# Design review of a minibinder against an archaeal FilR1 middle domain protein

The surface covered by the binder combined helices, strands and loops. One part was lined with isoleucines and aromatic side chains and bordered by polar residues, and beside it lay a stretch rich in lysine, arginine and glutamate. The target was a methanogenesis regulatory protein FilR1 middle domain-containing protein from Archaea, and the sequence used may represent only one domain. Every structure and outcome here was computed, and none was checked by experiment.

Target sequence: MNTRDMLHLTACSDLRRNILISMIEQDKSLGDLREGLKISSTTALHALKELEKNNLTFQQKNKNYALTNIGRIITLKLVDFSNAAEVMRKHERFWLDHDISGIPEVMLENIGFLKDSSVIQINILDVVKTHDSYVNIVKNAKWIRGVSPIFSADYPIIFKDLVKNNVDIHLILTEAVFKKLIDTISLESFKILEKEYPLKVTVSNENLKVAFTVTDTFLSLGLFNNDGIYDISHDLICIDDRGIRWGIELFEYYQKKIEESNV

Starting binder sequence: MLPDFGSDIKTPRELLTYYAAHNFAAMMENGSDEAIAAVKSEFSPEALDEGKRLVDKAMEEGISSLSPEEQKLLIRLGEAVTNASR

A model of the two together, with the target as the first chain:
Amino acid sequence: MNTRDMLHLTACSDLRRNILISMIEQDKSLGDLREGLKISSTTALHALKELEKNNLTFQQKNKNYALTNIGRIITLKLVDFSNAAEVMRKHERFWLDHDISGIPEVMLENIGFLKDSSVIQINILDVVKTHDSYVNIVKNAKWIRGVSPIFSADYPIIFKDLVKNNVDIHLILTEAVFKKLIDTISLESFKILEKEYPLKVTVSNENLKVAFTVTDTFLSLGLFNNDGIYDISHDLICIDDRGIRWGIELFEYYQKKIEESNV
Amino acid sequence: MLPDFGSDIKTPRELLTYYAAHNFAAMMENGSDEAIAAVKSEFSPEALDEGKRLVDKAMEEGISSLSPEEQKLLIRLGEAVTNASR
């Protein structure tokens, strides 16, 4: 079987693809497949025969069906591709209308982690309420990691509330944003906060093309539009573990990138 | 003026549900025929009617009155509305 035939057998058939995906976590009986996929026994058996002929599945002695090693590896790639396609379809205008150059290729390769994300549209009349909601949510977080080329006048207020709760905070700010923070609270006050609380600010001397916050409970991602203007009206939000992990990895990418630049 | 669905938003899911309810209600009241048709192509009439009921419930009892499953439905409806309005 050549590569083209493998793609047709697996990716291009909804039925065969769904059968393969259904077996990632455990083997399946014929009854499990019928009920789970809402198909007939004849339909399931025909598809399973094609998959077995091509060494992707096999029937165990107990008559359940399982993935071969080849089937498992291929199916993991099918899941990843299917999740990426769903993220693109679900948020099509978000991806077309925004500059994604702040997201490194390795994170774009894993964009399927955002499968369960939502894009909120923030009406200009709701900006104050949206802001108050974000502050309320983040002050209850156990930890916060953020990257921002955008200054908020609420940073001093947020820091006061968050440090009182001993929230573990690490922010990566552009030089311009950090200067504005220091102009607002003074360098002396900032140094006291960094010394007394689990608060760290890392300053980037490079332009940042992404604005995001990730905590133990959510990811919020903001992007610039294709004209280079930060889009305050749309945020991509994830509340599931995969989206949060993706946000943590994006933060770690920026942290590592800055550490390498400072050597 | 947007309806107040209970201003005490405490969780990220409640934030998503708030925006979804506002956007869904606005589209169904004031959306173009094309945008409404796009949303109707994705959801059954029963799901759309449930969405309307959930908006009314949120207005009367607040966002926190909605179960996680009720919030998930509104979030899905809001996503479809956001996509259709572009």
């Amino acid at each position: 079987m050549n590569t083209r035939d493998m793609l047709h057998l697996t990716a291009c058939s909804d039925l065969r693809r769904n059968i393969l995906i259904s077996m990632i976590e455990q083997d399946k009986s014929l009854g499990d497949l019928r009920e789970g996929l809402k198909i007939s026994s004849t339909t399931a058996l025909h598809a399973l025969k094609e998959l077995e002929k091509n060494n992707l599945t096999f029937q165990q002695k107990n008559k359940n069906y399982a993935l071969t090693n080849i089937g498992r590896i291929i199916t993991l790639k099918l899941v990843d591709f299917s999740n990426a396609a769903e993220v693109m379809r679900k948020h099509e205008r978000f991806w077309l209308d925004h500059d994604i150059s702040g997201i490194p290729e390795v994170m774009l390769e894993n964009i399927g982690f955002l499968k369960d994300s939502s894009v909120i549209q923030i009406n200009i009349l709701d900006v104050v309420k949206t802001h108050d909601s974000y502050v309320n949510i983040v002050k209850n977080a156990k930890w916060i990691r953020g990257v921002s080329p955008i200054f908020s006048a609420d940073y001093p207020i947020i820091f006061k509330d968050l440090v009182k709760n001993n929230v573990d905070i690490h922010l990566i700010l552009t030089e311009a944003v950090f200067k504005k923070l220091i102009d607002t609270i003074s360098l002396e006050s900032f140094k006291i906060l960094e010394k007394e609380y689990p608060l760290k600010v890392t300053v980037s001397n490079e332009n940042l093309k992404v604005a995001f916050t990730v905590t133990d409970t959510f990811l919020s991602l903001g992007l610039f539009n294709n004209d280079g203007i930060y889009d305050i009206s749309h945020d991509l939000i994830c509340i599931d573990d995969r989206g949060i992990r993706w946000g943590i990895e994006l933060f770690e990418y920026y942290q590592k990138k800055i550490e390498e630049s400072n050597v | 003026m947007l309806p107040d669905f209970g201003s005490d938003i405490k969780t990220p899911r409640e934030l998503l549900t708030y925006y979804a309810a506002h956007n869904f209600a606005a589209m169904m009241e004031n959306g173009s025929d094309e945008a409404i048709a796009a949303v109707k192509s994705e959801f059954s009439p029963e799901a759309l009617d449930e969405g309307k009921r959930l908006v009314d419930k949120a207005m009367e009892e607040g966002i926190s009155s909605l179960s996680p499953e009720e919030q998930k439905l509104l979030i899905r409806l809001g996503e479809a509305v956001t996509n259709a309005s572009r």

The binder's first helix laid Pro12, Leu15, Leu16 and Tyr19 across target residues including Ile120, Tyr134, Ile137, Phe218, Ile237 and Ile239. Its fourth helix and tail met the target around Lys90 and Arg93. The binder ended at residue 86, so all higher numbers below belong to the target. Each variant was compared with the reference, meaning the best design up to that point.

## Glu79 to Arg

Replacing Glu79 with Arg in the binder's fourth helix left predicted binding essentially unchanged. Glutamate had formed a salt bridge with target Lys90 and a hydrogen bond to Ser118. Arginine put a positive charge near the lysine, but still bonded to Ser118 and reached the Asp116 backbone, while binder Tyr18 gained a hydrogen bond to Asp126. These gains may have offset the charge reversal. The starting design remained the reference.

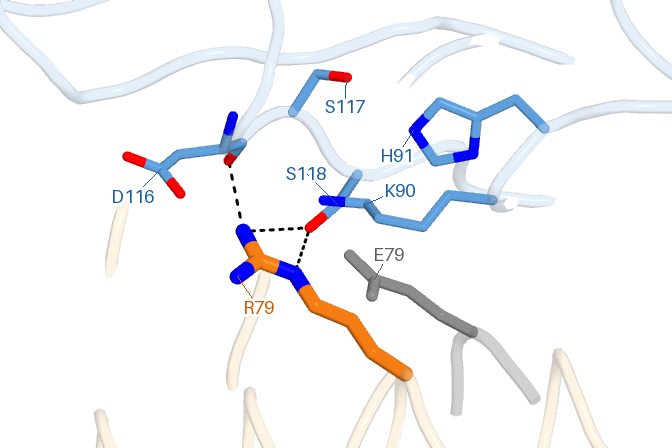
Glu79 to Arg near Lys90, Asp116 and Ser118, with the old side chain gray, the new one orange and target residues blue. Each close-up shows one of several predicted models, with close polar atoms joined by dashes; the discussion ignores those that don't recur across predictions.

## Leu15 to Phe

With Phe replacing Leu15 in the first helix, the variant ranked level with the reference. Leucine had rested against target Tyr134 and Ile137, whereas the ring met Ile120, Ser133 and Ile137. Elsewhere, binder Thr82 reached Val119 and Asn83 lost its hydrogen bond to the Lys90 backbone. The site apparently had room for a larger hydrophobic group without rewarding it, and leucine stayed.

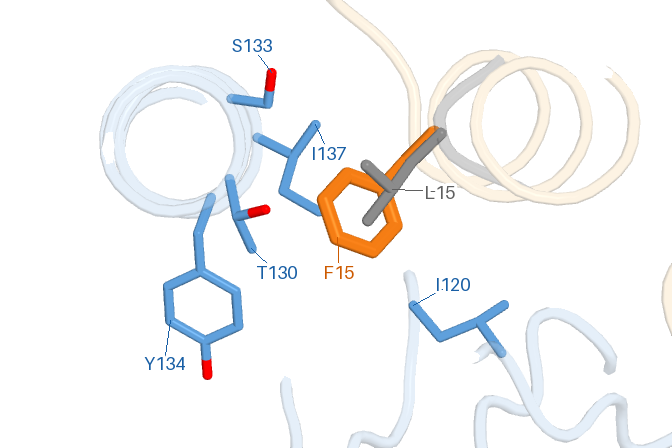
Leu15 to Phe among target Ile120, Ser133, Tyr134 and Ile137.

## Asn83 to Gln

Changing Asn83 to Gln in the fourth helix improved predicted binding. The local contacts did not explain this, since glutamine only grazed target Lys90, whose backbone had been hydrogen bonded to asparagine. New hydrogen bonds did appear farther away, from binder Asp8 to Asn136 and from Tyr18 to Asp126. Glutamine also generally suits a helix better than asparagine, which may have contributed. This variant became the reference.

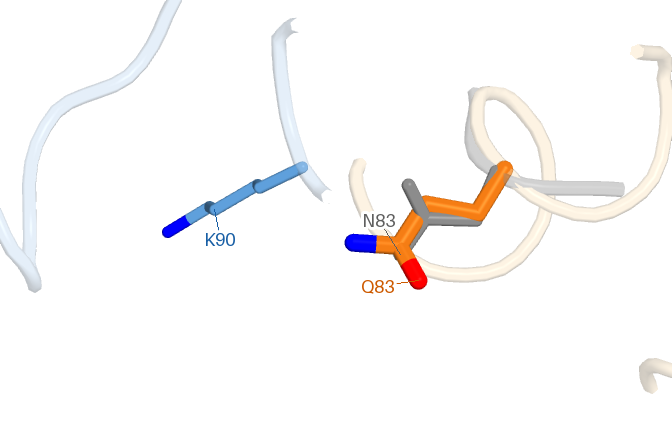
Asn83 to Gln beside target Lys90, with the old binder overlaid on the new pose.

## Leu15 to Val

Predicted binding was much weaker when Leu15 was changed to Val. The shorter side chain kept target Ile137 but lost Tyr134. Binder Tyr19 gained contact with Thr130, while Leu2, Asp8 and Tyr18 lost interactions with Asp126, Asn136 and Lys129, respectively. Valine probably filled the hydrophobic site less well, and its branch next to the backbone is awkward in a helix. It was dropped.

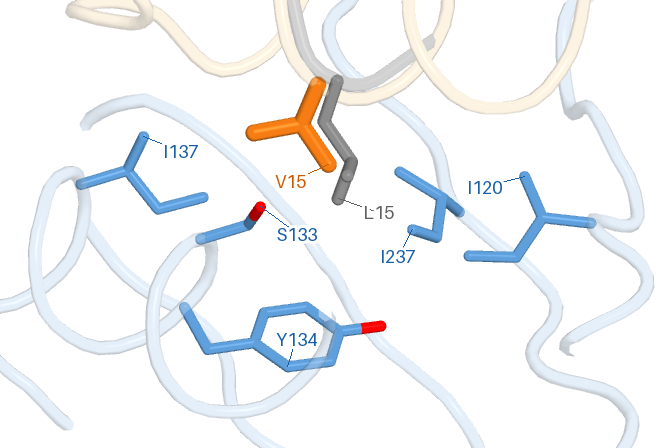
Leu15 to Val with target Ile120, Tyr134 and Ile137.

## Glu79 to Asp

Shortening Glu79 to Asp was favored by the calculation. Aspartate preserved the salt bridge to target Lys90 and the hydrogen bond to Ser118, and also sat snugly against that serine. The shorter, less flexible acid may have held the same partners more compactly, although the difference in contacts was small. Asp79 joined Gln83 in the reference.

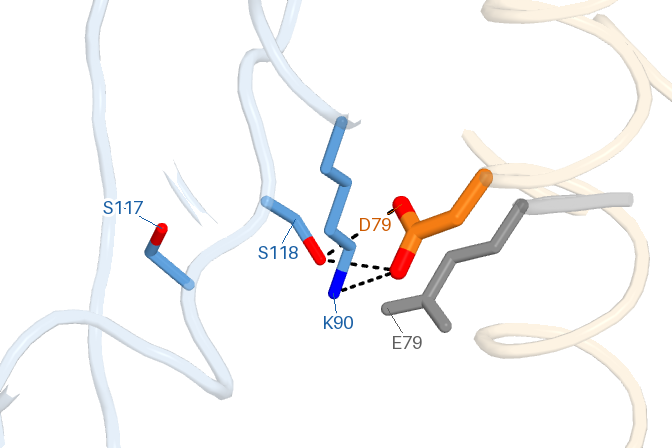
Glu79 to Asp with target Lys90, Ser117 and Ser118.

## Glu42 to Asp

The replacement of Glu42 with Asp in the second helix made no appreciable difference to predicted binding. Neither acid had a lasting contact with the target, so a change that conserved the charge presumably had little to act on. Glu42 was retained.

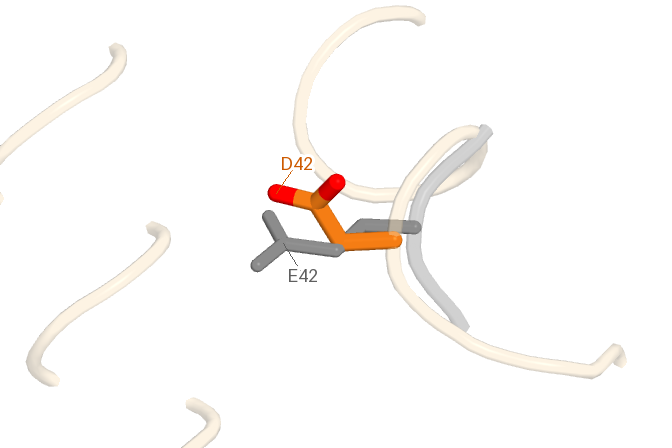
Glu42 to Asp, with no target residue close enough to be drawn.

## Asp8 to Leu

Asp8 to Leu, in the loop before the first helix, ranked worse. In the current reference, aspartate lightly brushed target Lys129 and Asn136, whereas leucine found no consistent partner. A negative charge near the lysine may have been useful, and leucine offered no hydrophobic contact in return. The replacement was discarded.

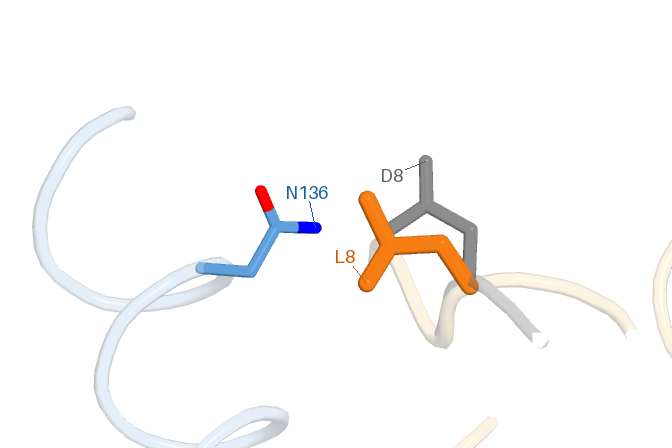
Asp8 to Leu near target Asn136.

## Leu16 to Ala

Trimming Leu16 to Ala in the first helix sharply reduced predicted binding. Leucine had fitted against target Ser118, Ile237 and Ile239, while alanine made only glancing contact with Ile120. Binder Ile9 also lost Lys129, and the salt bridge from Asp79 to Lys90 broke. New polar links from binder Asn23, Glu42 and Gln83 did not compensate, suggesting that they could not replace a well-filled hydrophobic site. Leu16 was kept.

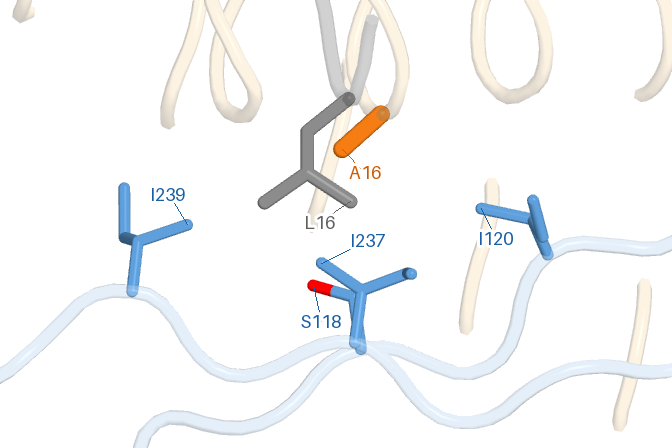
Leu16 to Ala facing target Ser118, Ile120, Ile237 and Ile239.

## Gln83 to Glu

Replacing Gln83 with Glu was computed to be unfavorable. Glutamine had only skimmed target Arg89 and Lys90, whereas glutamate lay against Glu92 and Arg93 and hydrogen bonded to their backbone. However, this brought its negative charge close to that of Glu92, and binder Leu16 lost contact with Ser118. Repulsion plausibly outweighed the added contacts, so the neutral amide remained.

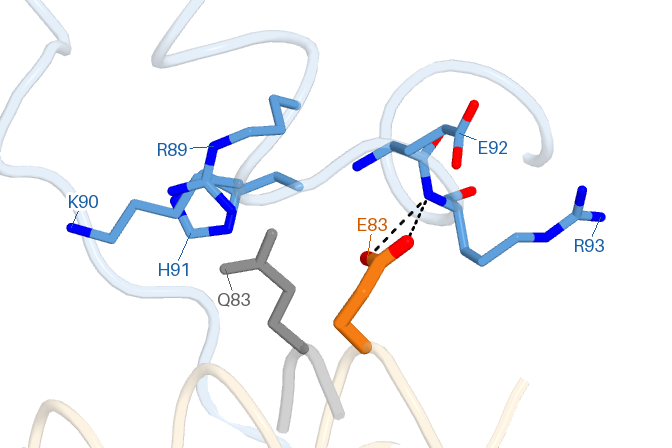
Gln83 to Glu beside the target stretch from Arg89 to Arg93.

## Pro12 to Ile

The variant with Pro12 changed to Ile, in the first helix, ranked far worse. Proline had nestled against target Ile137, Thr217 and Phe218. Isoleucine exchanged Thr217 for Ile239, and the binder moved on the target. Binder Ile9 lost both its Lys129 contact and its backbone hydrogen bond to Asn136, and Leu16 left Ser118. Hydrophobic character alone seemed insufficient here, and the replacement was rejected.

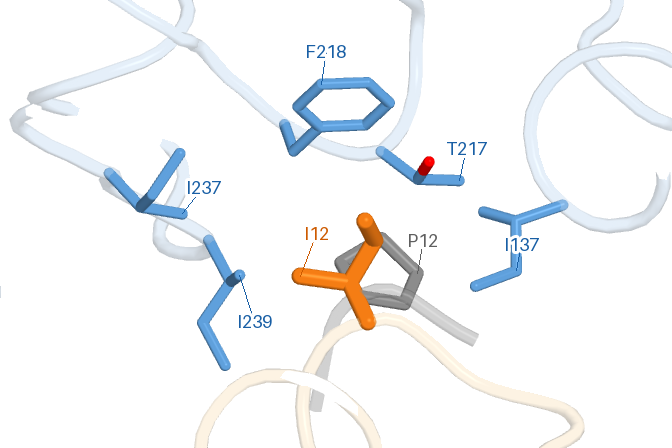
Pro12 to Ile among target Ile137, Thr217, Phe218 and Ile239.

## Pro12 to Gln

Pro12 to Gln was strongly disfavored by the calculation. Glutamine touched target Phe218 and Ile239 but gave up Ile137 and Thr217, and the binder again settled differently. Despite new contacts with Thr130 and Gln121, it lost the same Ile9 interactions and the salt bridge from Asp4 to Lys129. With both a polar and a nonpolar substitute displacing the binder, proline's compact, rigid ring probably helped seat the helix and preceding loop. Proline stayed.

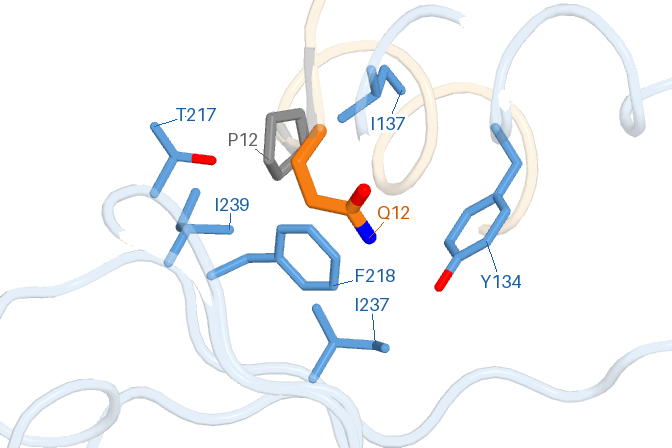
Pro12 to Gln with target Ile137, Thr217, Phe218 and Ile239.

## Leu15 to Tyr

Predicted binding stayed about the same with Tyr in place of Leu15. The ring kept target Tyr134 and Ile137 and added Ile120 and Ser133. Elsewhere the binder gained hydrogen bonds to the backbone of Val119 and Gln121, but Ile9 and Tyr18 left Lys129 and Asp79 lost its salt bridge. As with phenylalanine, gains and losses appeared to balance, and the reference stood.

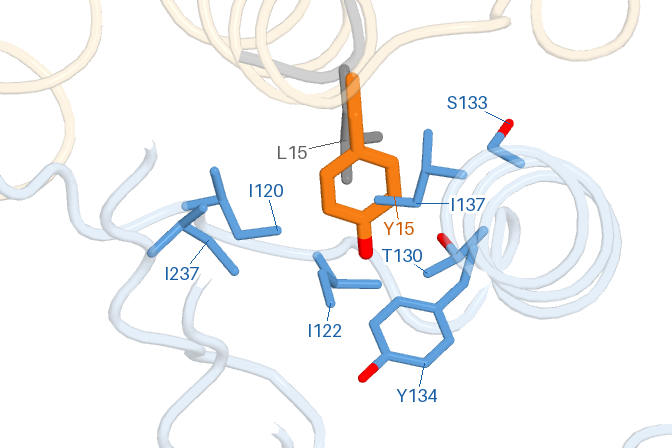
Leu15 to Tyr against target Ile120, Ser133, Tyr134 and Ile137.

## Ile9 to His

Changing Ile9 to His, in the loop before the first helix, greatly weakened predicted binding. Isoleucine had lain against target Lys129 and Ser133 while its backbone hydrogen bonded to Asn136. Histidine lost that bond and made only faint contact with Ser133, Asn136 and Ile137. The Asp79 salt bridge also disappeared, although hydrogen bonds to Val119 and Gln121 formed. The flat, polar ring probably held the loop in place less well, and Ile9 was retained.

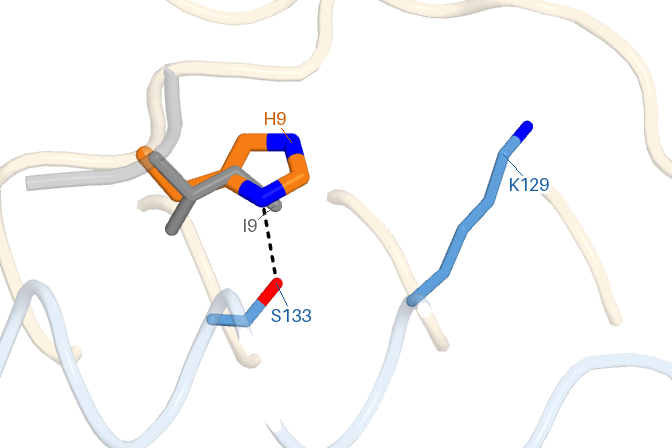
Ile9 to His beside target Lys129 and Ser133.

## Leu15 to Ile

Leu15 to Ile was computed to be highly unfavorable. Isoleucine kept target Tyr134 and Ile137 and added Ser133, while binder Ile9 lost Lys129, changes that hardly accounted for so large an effect. Isoleucine and valine both branch at the beta carbon, unlike leucine and the tolerated aromatics, so crowding near the helical backbone was a plausible cause. Leucine remained.

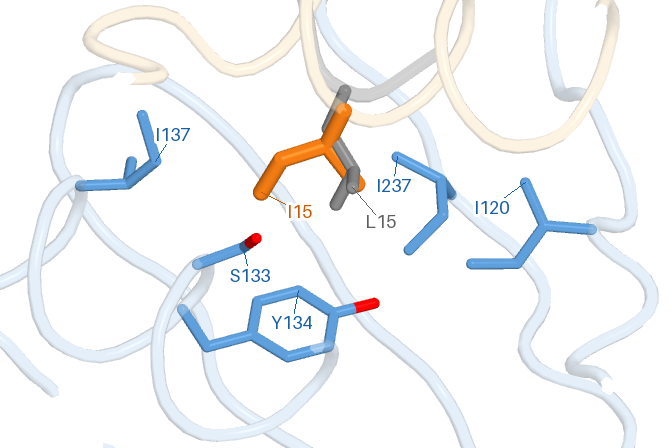
Leu15 to Ile with target Ser133, Tyr134 and Ile137.

## Arg86 to Gln

Replacing the binder's terminal Arg86 with Gln made predicted binding stronger. Arginine had leaned against target Arg93, another positively charged residue. Glutamine settled along His91, Glu92 and Arg93 and hydrogen bonded to the backbone of Lys90, Glu92 and Arg93. A neutral residue likely suited this mostly basic stretch by engaging its main chain without repulsion. Gln86 was carried forward with Asp79 and Gln83.

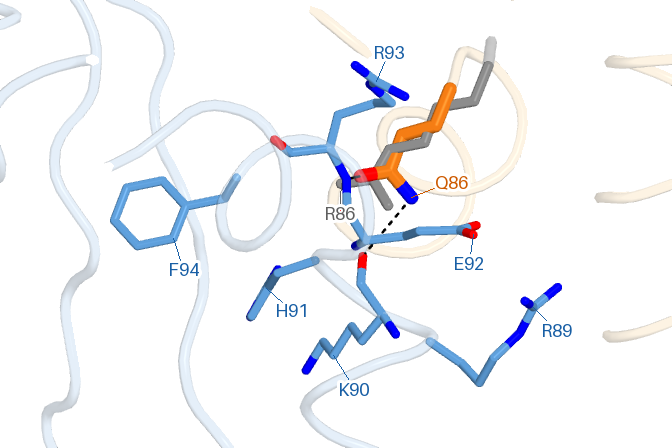
Arg86 to Gln along the target segment from Arg89 to Phe94.

## Leu15 to Ile with Gln86 present

On the updated reference, Leu15 to Ile reduced predicted binding, though less severely than before. Isoleucine again added target Ser133 to leucine's partners, Tyr134 and Ile137, and this time binder Asp79 lost its close fit against Ser118. The contacts still offered little explanation, but the result agreed with a penalty for beta branching. The replacement was not kept.

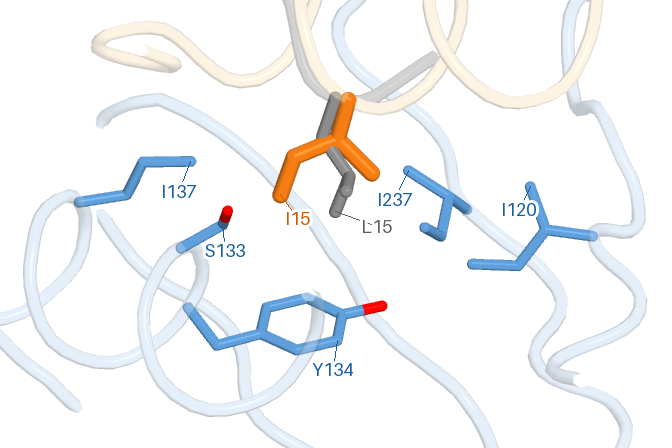
Leu15 to Ile in the Gln86 binder, with target Ser133, Tyr134 and Ile137.

## The resulting design and the target's preferences

The best design combined Glu79 to Asp, Asn83 to Gln and Arg86 to Gln. It ranked far better than the start, and its interface was predicted with confidence.

Final binder sequence: MLPDFGSDIKTPRELLTYYAAHNFAAMMENGSDEAIAAVKSEFSPEALDEGKRLVDKAMEEGISSLSPEEQKLLIRLGDAVTQASQ

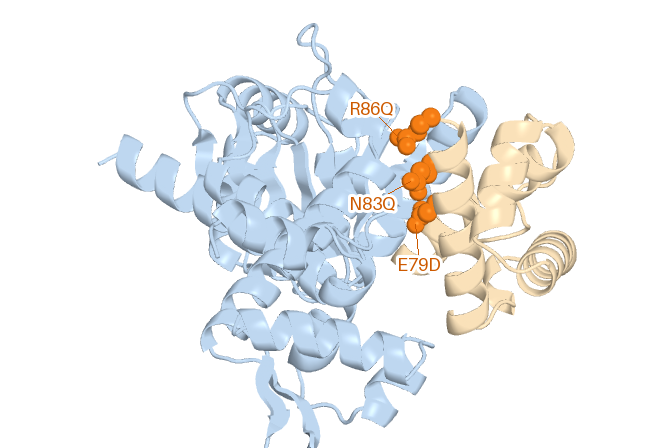
The whole final complex, with the target pale blue, the binder pale orange and side chains differing from the start as orange spheres.

The predictions favored preserving the binder's hydrophobic core of contacts: aliphatic Ile9 against target Lys129 and Ser133, compact Pro12 against Ile137 and Phe218, and full-sized Leu16 against Ile237 and Ile239. Position 15, facing Tyr134 and Ile137, accepted leucine or an aromatic ring, but not valine or isoleucine. Binder Asp4, Arg13, Tyr18 and Tyr19 also contacted the target, although their importance was never tested by replacement.

At the polar edges, the calculations preferred aspartate to leucine at binder position 8. They also favored a short acid at 79, beside target Lys90 and Ser118, although arginine's tie with glutamate suggested that the salt bridge was dispensable. Neutral glutamine was preferred at 83 and 86, with an acid near target Glu92 or a base near Arg93 best avoided. Additional peripheral hydrogen bonds did not rescue predicted binding when the fit of Ile9, Pro12 or Leu16 was lost.